Researcher: The target is an antibiotic biosynthesis monooxygenase from Conexibacter: MAGVVHIPWYATVFRQDRVAAALQEVAPIALRYGATEIQIHQSRDDRYRFTHMIWFESRLAWETFWEGPEMVQFRARYAGWYQVPVLYVWHEVIARYEVEPAEEAPVAVEAPAPAADEAA

The starting nanobody, numbered sequentially along its chain, is: QVQLVETGGGLVQTGGSLRLSCKASGRTLNIIADGWFRQAPGKERDFVAKIRFANGKATYADSVKGRFTISRDNASNMVYLLMNNLKPEDTAVYYCAALVFIVEPGNRVKLEYYWGQGTQVTVSS

The two are predicted to dock like this:
Amino acid sequence: MAGVVHIPWYATVFRQDRVAAALQEVAPIALRYGATEIQIHQSRDDRYRFTHMIWFESRLAWETFWEGPEMVQFRARYAGWYQVPVLYVWHEVIARYEVEPAEEAPVAVEAPAPAADEAA
Amino acid sequence: QVQLVETGGGLVQTGGSLRLSCKASGRTLNIIADGWFRQAPGKERDFVAKIRFANGKATYADSVKGRFTISRDNASNMVYLLMNNLKPEDTAVYYCAALVFIVEPGNRVKLEYYWGQGTQVTVSS
């Protein structure tokens, strides 16, 4: 079952910029584990607070990523930069709304072939 | 960037077997799937098999189902194609492929194939 995990990172004193950079460096690795979207939000009200959201195809995919070598190494390498425990929460997405842009005025151009993953 | 090197090609009789190997080196942490493609003389490059890193799910072209098996050793970054019951129409240059993600400016992600140099497989009648 697909879902989204919320990972609440909180930086230790003076580490907010380091945590921001480290999270951005490691985050794309989730794509290797079946993540479909990644968002990292840093609070404007408290620059030490991050909400790291990852959409996974399954809870198992999330768990495999979190306990995988890259994330285990990440947590060990940056021990002391963020507060523990890191109390993540798994969610079912119960609704999502997205506004599509209004259709543009027609222009006579050749349509490009859609991009596709050849091996998918 | 990732580098891929194939080994294990050669000449084999109809009905025979070969195992192809592909070693990935360099930047490997952005690989999301590995695959094999083949190109016979005068033909387009055709899909053979793919395996996802995330769950090990294998997908095959219809022409090789039941005869070929793709597998991956994550620890060594080796990808294998076991080819059984080979036929003359399997004769081709076989290419190892890696599907990788690339993070572009603005945190956009694109998917891109990287290719090995190929190994010749020839199946004699």
């Amino acid at each position: 079952m697909a879902g989204v995990v919320h990972i609440p990172w909180y930086a230790t004193v003076f580490r907010q910029d380091r945590v921001a950079a480290a999270l951005q460096e490691v985050a794309p690795i989730a794509l290797r584990y079946g993540a479909t979207e990644i968002q990292i939000h840093q609070s404007r009200d408290d620059r030490y607070r991050f909400t790291h959201m990852i959409w996974f195809e399954s809870r198992l995919a999330w768990e495999t990523f979190w306990e995988g070598p890259e994330m285990v190494q990440f947590r060990a390498r940056y021990a002391g930069w963020y507060q523990v425990p890191v109390l993540y929460v798994w969610h079912e997405v119960i609704a999502r709304y997205e506004v599509e842009p209004a259709e543009e005025a027609p222009v006579a151009v050749e349509a490009p072939a859609p991009a596709a993953d050849e091996a998918a | 960037q990732v580098q891929l090197v194939e080994t294990g090609g050669g000449l084999v009789q109809t009905g025979g077997s070969l195992r192809l190997s592909c070693k990935a080196s360099g930047r490997t942490l952005n690989i999301i799937a590995d695959g094999w493609f083949r190109q016979a003389p005068g033909k387009e490059r055709d899909f053979v098999a793919k395996i996802r890193f995330a769950n090990g799910k294998a997908t095959y072209a219809d022409s090789v189902k039941g005869r070929f098996t793709i597998s991956r050793d994550n620890a060594s970054n080796m990808v294998y194609l076991l080819m059984n019951n080979l036929k003359p129409e399997d004769t081709a240059v076989y290419y190892c492929a890696a599907l990788v993600f690339i993070v572009e400016p603005g945190n956009r992600v694109k998917l891109e194939y990287y290719w090995g140099q190929g190994t010749q497989v020839t199946v004699s009648s």

Modeller: All the structures and outcomes here come from computational predictions of the interface, not from measurements.

Researcher: What does R52V+L111Y do to the starting design, our first reference?

Modeller: The modelled interaction gets weaker. Binder R52, in CDR2, forms a salt bridge with target E57, whereas the short, uncharged valine makes no stable contact. Y111 in CDR3 only grazes target L31, which the leucine did not reliably reach. The lost charge pair is the likely cost, though the two mutations are not separated.

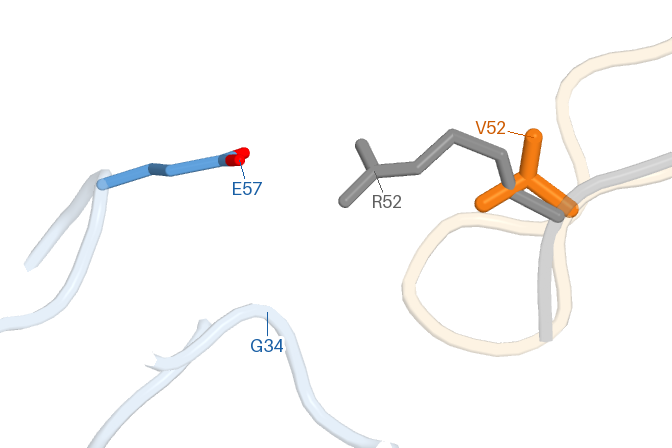
R52V is shown near target G34 and E57, with the old side chain in gray, the new one in orange and target residues in blue. In every panel, a dashed line is a polar contact in that particular model; the text goes by what most predictions agree on, which may be fewer bonds.

Researcher: And N30D+R52I?

Modeller: This also weakens the modelled interaction. Binder position 30, in CDR1, only brushes target R32 as either asparagine or aspartate, so the added negative charge finds no salt bridge. Isoleucine at 52 meanwhile loses the one to target E57.

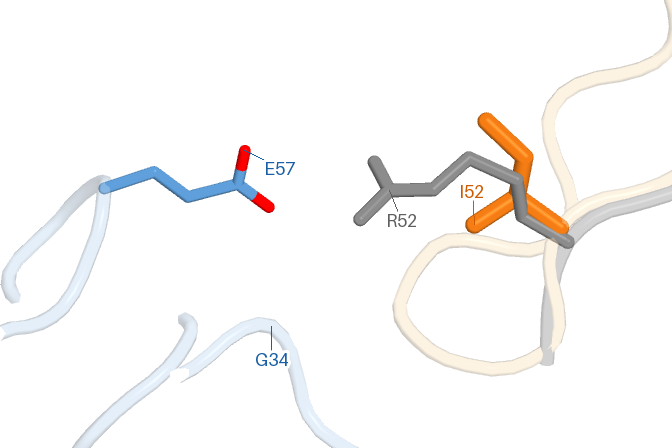
R52I is shown near target G34 and E57.

Researcher: How about R52I+L99Y?

Modeller: The modelled interaction is again weaker. Neither leucine nor tyrosine at CDR3 position 99 holds a contact with the target, the bridge to target E57 is gone, and the binder shifts. The loss of R52 is common to these variants, which suggests that a hydrophobic side chain is a poor substitute opposite that carboxylate.

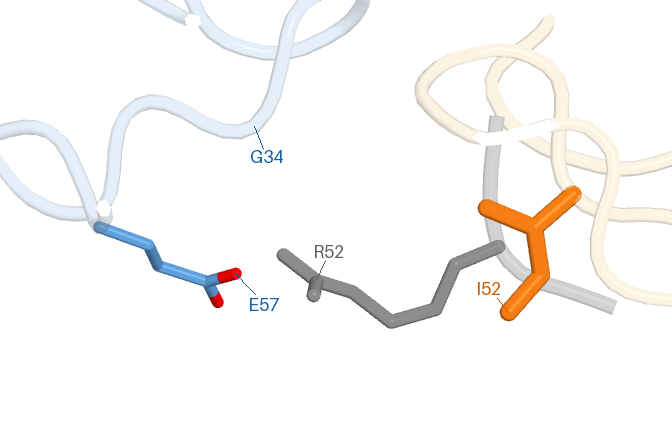
R52I is drawn with target G34 and E57.

Researcher: What happens with L29D, in CDR1?

Modeller: The modelled interaction is about the same. The leucine lightly touches target I29, R32 and E70, while the aspartate rests against target I29. Swapping a hydrophobic side chain for a charged one to so little effect suggests a peripheral position.

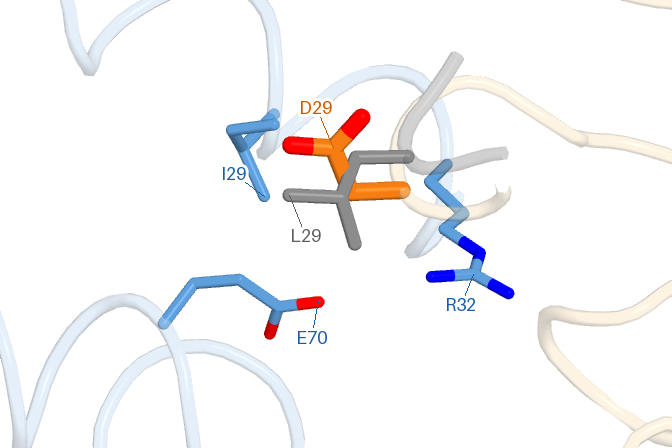
L29D is shown with target I29, R32 and E70.

Researcher: What about F53L, in CDR2?

Modeller: It makes the modelled interaction much weaker. Binder F53 lies against target R32 and Y33, where a flat ring can suit both the guanidinium group and the tyrosine ring. With leucine, no reliable binding arrangement is predicted, so hydrophobicity alone seems insufficient here.

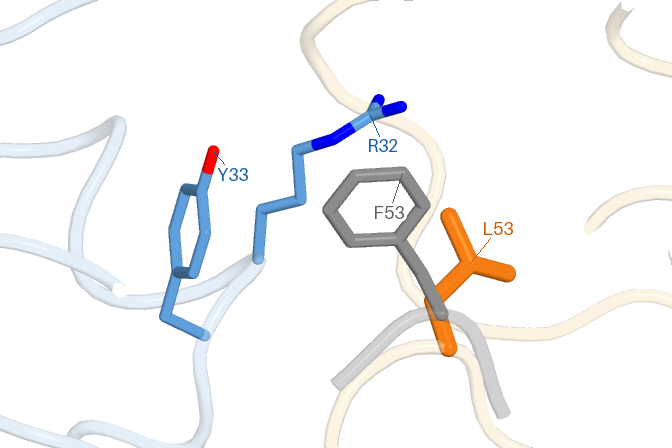
F53L is shown with target R32 and Y33.

Researcher: How does N55K fare, in the same loop?

Modeller: The modelled interaction weakens. The asparagine only skims target E57, and lysine does the same, forming no salt bridge despite its opposite charge. Binder I32 gains contact with target L31. These contacts do not explain the decline.

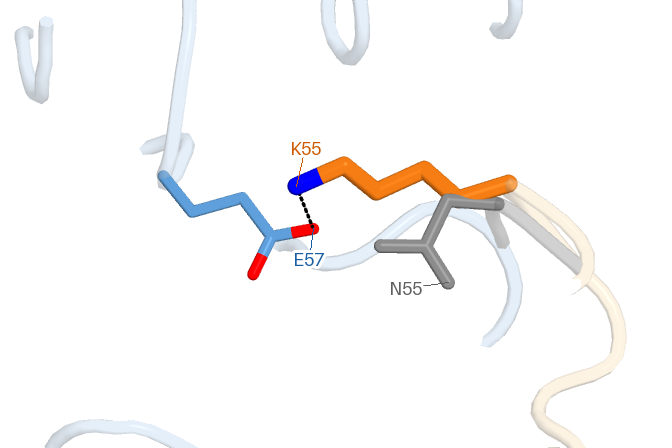
N55K is shown beside target E57.

Researcher: And L29S?

Modeller: There is little change in the modelled interaction. Serine keeps the light contacts with target I29 and R32 but loses the one with target E70, and the binder moves. As with aspartate, the leucine appears dispensable, so the reference remains the starting design.

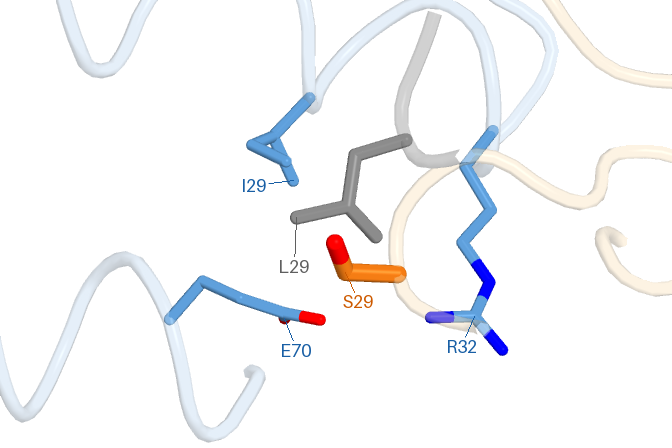
L29S is shown with target I29, R32 and E70.

Researcher: What comes of R52I+F53Y?

Modeller: The modelled interaction gets far weaker. Tyrosine still lies against target R32 and Y33, but the salt bridge to target E57 disappears and the binder changes position. The drop exceeds those of the other R52I variants, so the added hydroxyl may be unwelcome, although its effect is not isolated.

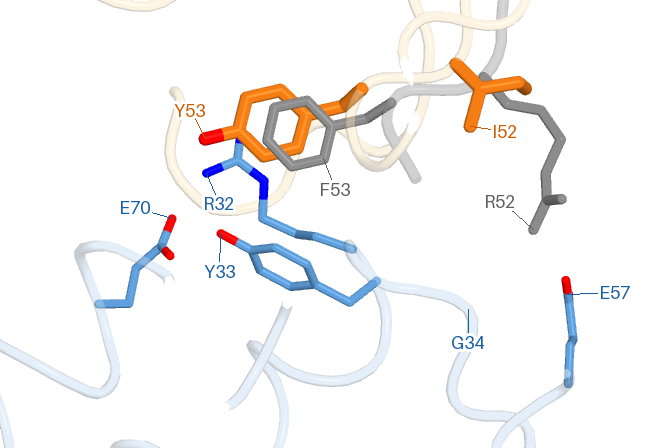
F53Y and R52I are shown with target R32, Y33, G34, E57 and E70.

Researcher: What does N55Y do?

Modeller: It gives a weaker modelled interaction. In place of the asparagine's glancing contact with target E57, tyrosine hydrogen-bonds to the backbone of target Y33 and sits against target A61 and T64. Binder F101 also gains contact with target R32. However, the binder shifts, and the new arrangement may fit less well overall. Extra contacts need not mean a better design.

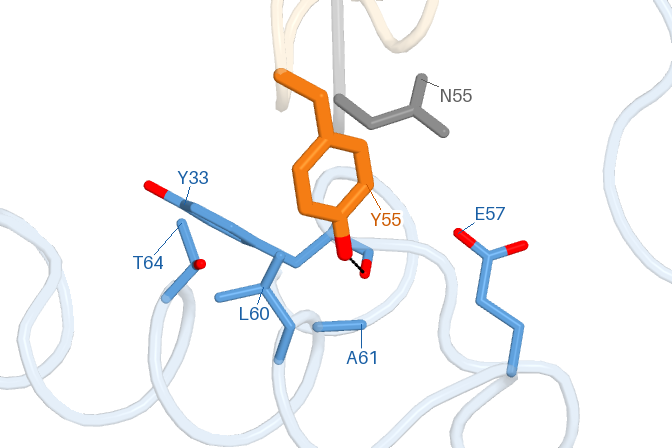
N55Y is shown with target Y33, E57, L60, A61 and T64.

Researcher: How about T28E+A54I?

Modeller: The modelled interaction comes out weaker. CDR1 position 28 keeps its backbone hydrogen bond to target R32, but the glutamate adds no salt bridge. In CDR2, alanine 54 touches target Y33, and isoleucine extends that contact to target T64 while the binder is displaced. The branched side chain may crowd the site, though either mutation could be responsible.

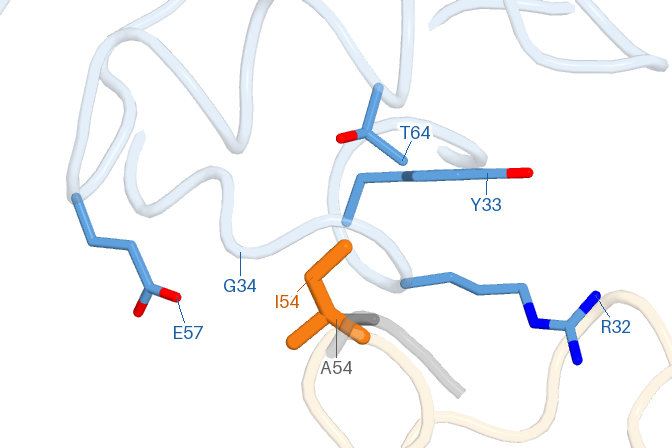
A54I is shown with target R32, Y33, G34, E57 and T64.

Researcher: And L29D+N107F?

Modeller: The modelled interaction gets stronger, and this variant becomes the reference. Binder D29 only brushes target I29 and R32, without the leucine's touch on target E70. In CDR3, N107 has no stable contact, whereas phenylalanine just reaches target Q24. Since L29D alone makes little difference, the gain probably comes from N107F, alone or in concert with it. So faint a contact does not fully explain why.

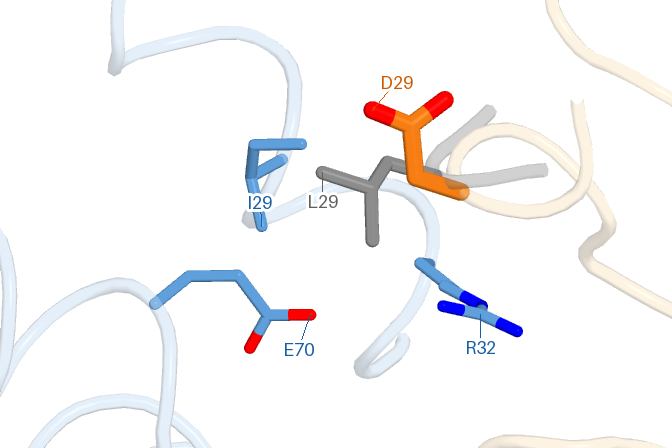
L29D is shown with target I29, R32 and E70.

Researcher: With both carried forward, what does F101I do in CDR3?

Modeller: It leaves the modelled interaction much weaker. Binder F101 spreads across target P28, I29 and L31, a hydrophobic patch on a helix. Isoleucine retains only the contact with target L31. It is still nonpolar, but apparently lacks the ring's breadth and reach.

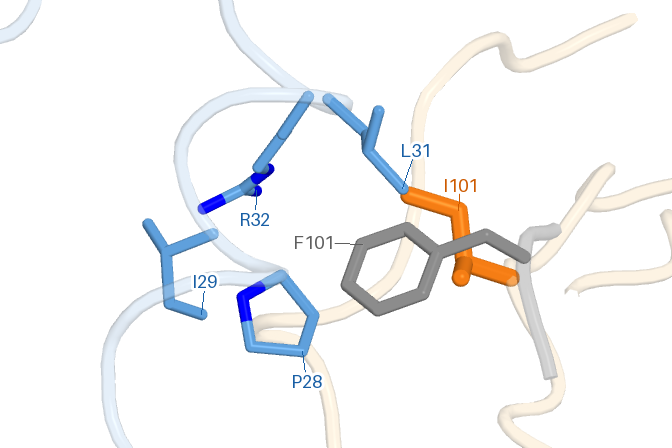
F101I is shown with target P28, I29, L31 and R32.

Researcher: What about I31P, in CDR1?

Modeller: The modelled interaction weakens sharply. The backbone of binder I31 hydrogen-bonds to target R32, and with proline there is no dependable prediction of how the binder sits. Proline lacks an amide hydrogen and restricts backbone angles, so it plausibly disrupts the loop shape that this bond needs.

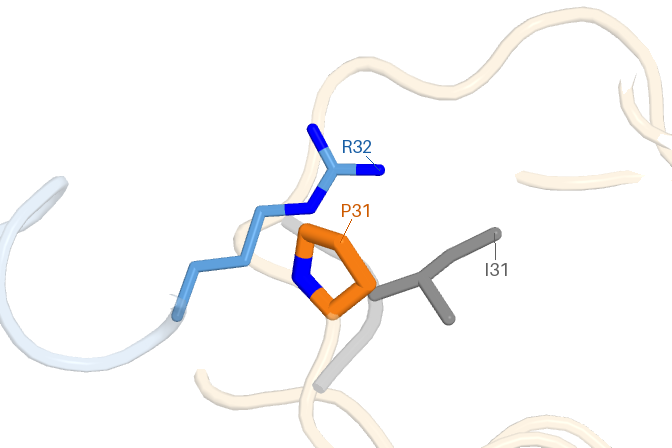
I31P is shown near target R32, with the variant overlaid on the reference's position.

Researcher: How does F101G fare?

Modeller: The modelled interaction is far weaker. Glycine holds none of the ring's contacts with target P28, I29 and L31. The binder shifts, and its I32 loses contact with target R32. Together with F101I, this suggests that a large side chain on this patch anchors the interface.

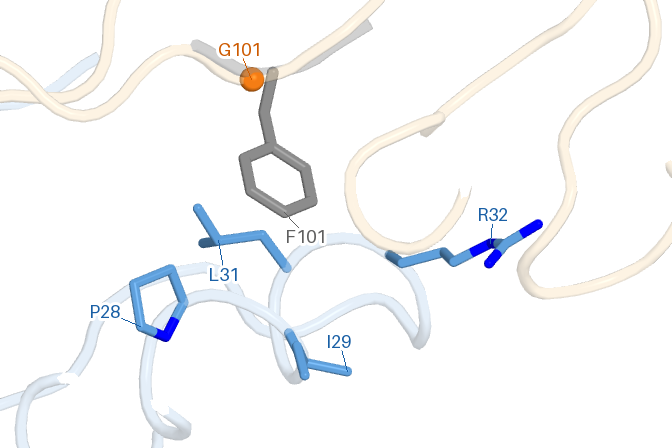
F101G is shown with target P28, I29, L31 and R32.

Researcher: And I31A+F53Q?

Modeller: That pair weakens the modelled interaction. Alanine preserves the backbone hydrogen bond from binder position 31 to target R32. Glutamine trades the ring's contacts with target R32 and Y33 for a hydrogen bond to that arginine. Around target R32, binder F101 gains a contact, binder T28 loses its backbone bond, and framework R72 no longer brings a like charge close. Glutamine's hydrogen bond may partly compensate for the ring in a way leucine cannot, but the two mutations' effects are entangled.

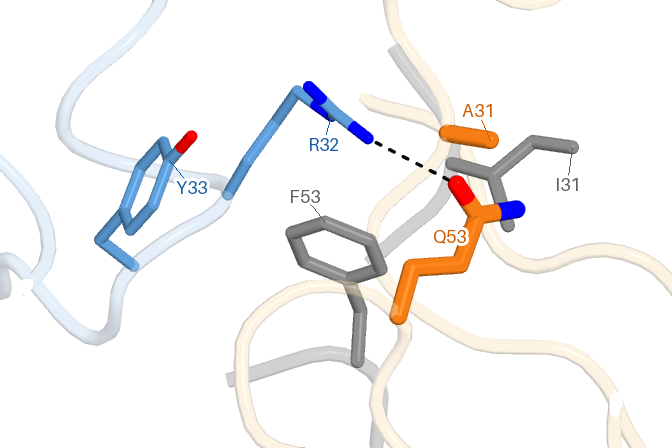
F53Q and I31A are shown with target R32 and Y33.

Researcher: What happens with D29F+F53W?

Modeller: We see a weaker modelled interaction. Binder position 29 goes from light contacts to resting on target I29 and making a backbone hydrogen bond to target R32. Tryptophan lies against target R32 and Y33, as phenylalanine does. The contacts give no clear cause. The larger ring may fit less well, but D29F could also contribute.

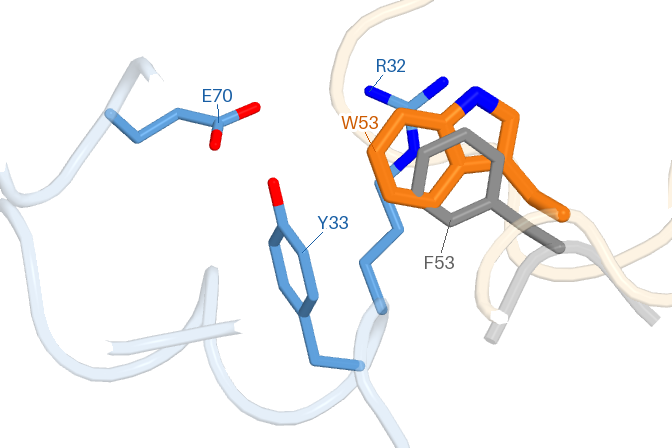
F53W is shown with target R32, Y33 and E70.

Researcher: How about I31V+R52H?

Modeller: The modelled interaction gets weaker. Valine keeps the backbone bond to target R32, but histidine, shorter than arginine and mostly neutral, loses the bridge to target E57. Binder D29 gains a backbone bond to target R32 and binder F101 gains contact with it, while binder I32 loses its contact and the repelling R72 is no longer close. The missing salt bridge is again the likeliest cause.

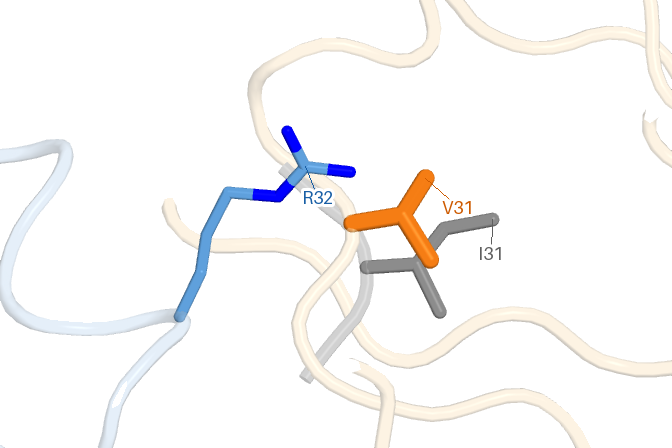
I31V is shown beside target R32.

Researcher: What does A54G do?

Modeller: It strengthens the modelled interaction and becomes the reference. The alanine's contact with target Y33 gives way to a hydrogen bond between the backbones of binder G54 and target R32. Binder I32 moves from target R32 to target L31, and binder F101 adds contact with target R32. Glycine's small size and flexibility probably let CDR2 approach more closely, which also fits the decline with T28E+A54I.

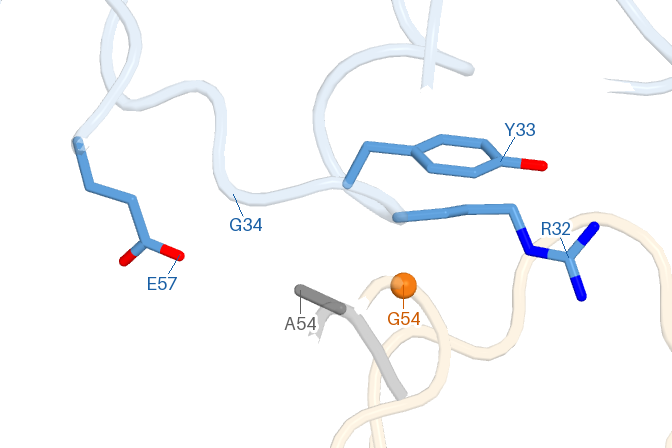
A54G is shown with target R32, Y33, G34 and E57.

Researcher: Which design is best overall?

Modeller: The one carrying L29D+A54G+N107F. Its modelled interaction is much stronger than the starting design's, though the predicted interface is only moderately confident.

Its sequence is: QVQLVETGGGLVQTGGSLRLSCKASGRTDNIIADGWFRQAPGKERDFVAKIRFGNGKATYADSVKGRFTISRDNASNMVYLLMNNLKPEDTAVYYCAALVFIVEPGFRVKLEYYWGQGTQVTVSS

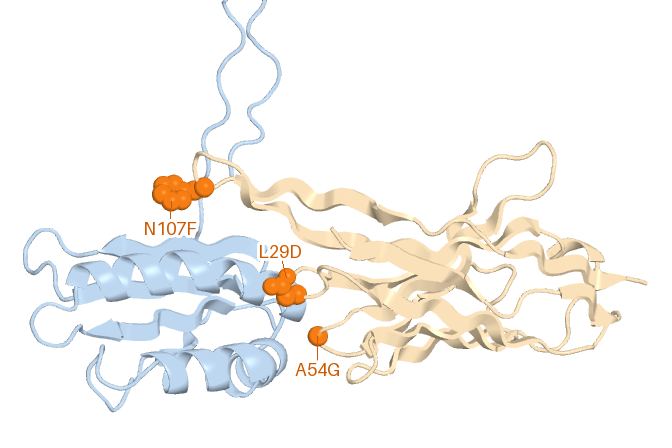
The final complex is shown with the target in pale blue, the binder in pale orange and the side chains that differ from the start as orange spheres.

Researcher: So what does this target want from a binder?

Modeller: The predictions favor a binder built around target R32 and the helical surface beside it. Phenylalanine at binder 101 covers target P28, I29, L31 and R32, supported by nonpolar binder V103 on target P28 and binder I32 and V109 on target L31. Phenylalanine at binder 53 suits target R32 and Y33 better than any alternative seen. The backbones of binder T28, I31 and G54 hydrogen-bond to target R32, with glycine preferred at 54. Arginine at binder 52 pairs with target E57, and every variant lacking it fares worse, though each has another mutation too. Phenylalanine at binder 107 appears helpful alongside D29, while position 29 tolerates leucine, aspartate or serine.

The predictions disfavor smaller side chains at binder 101, leucine at 53, proline at 31, lysine or tyrosine at 55, and probably bulk at 54. Placing an opposite charge near target R32 or E57 does not by itself secure a salt bridge.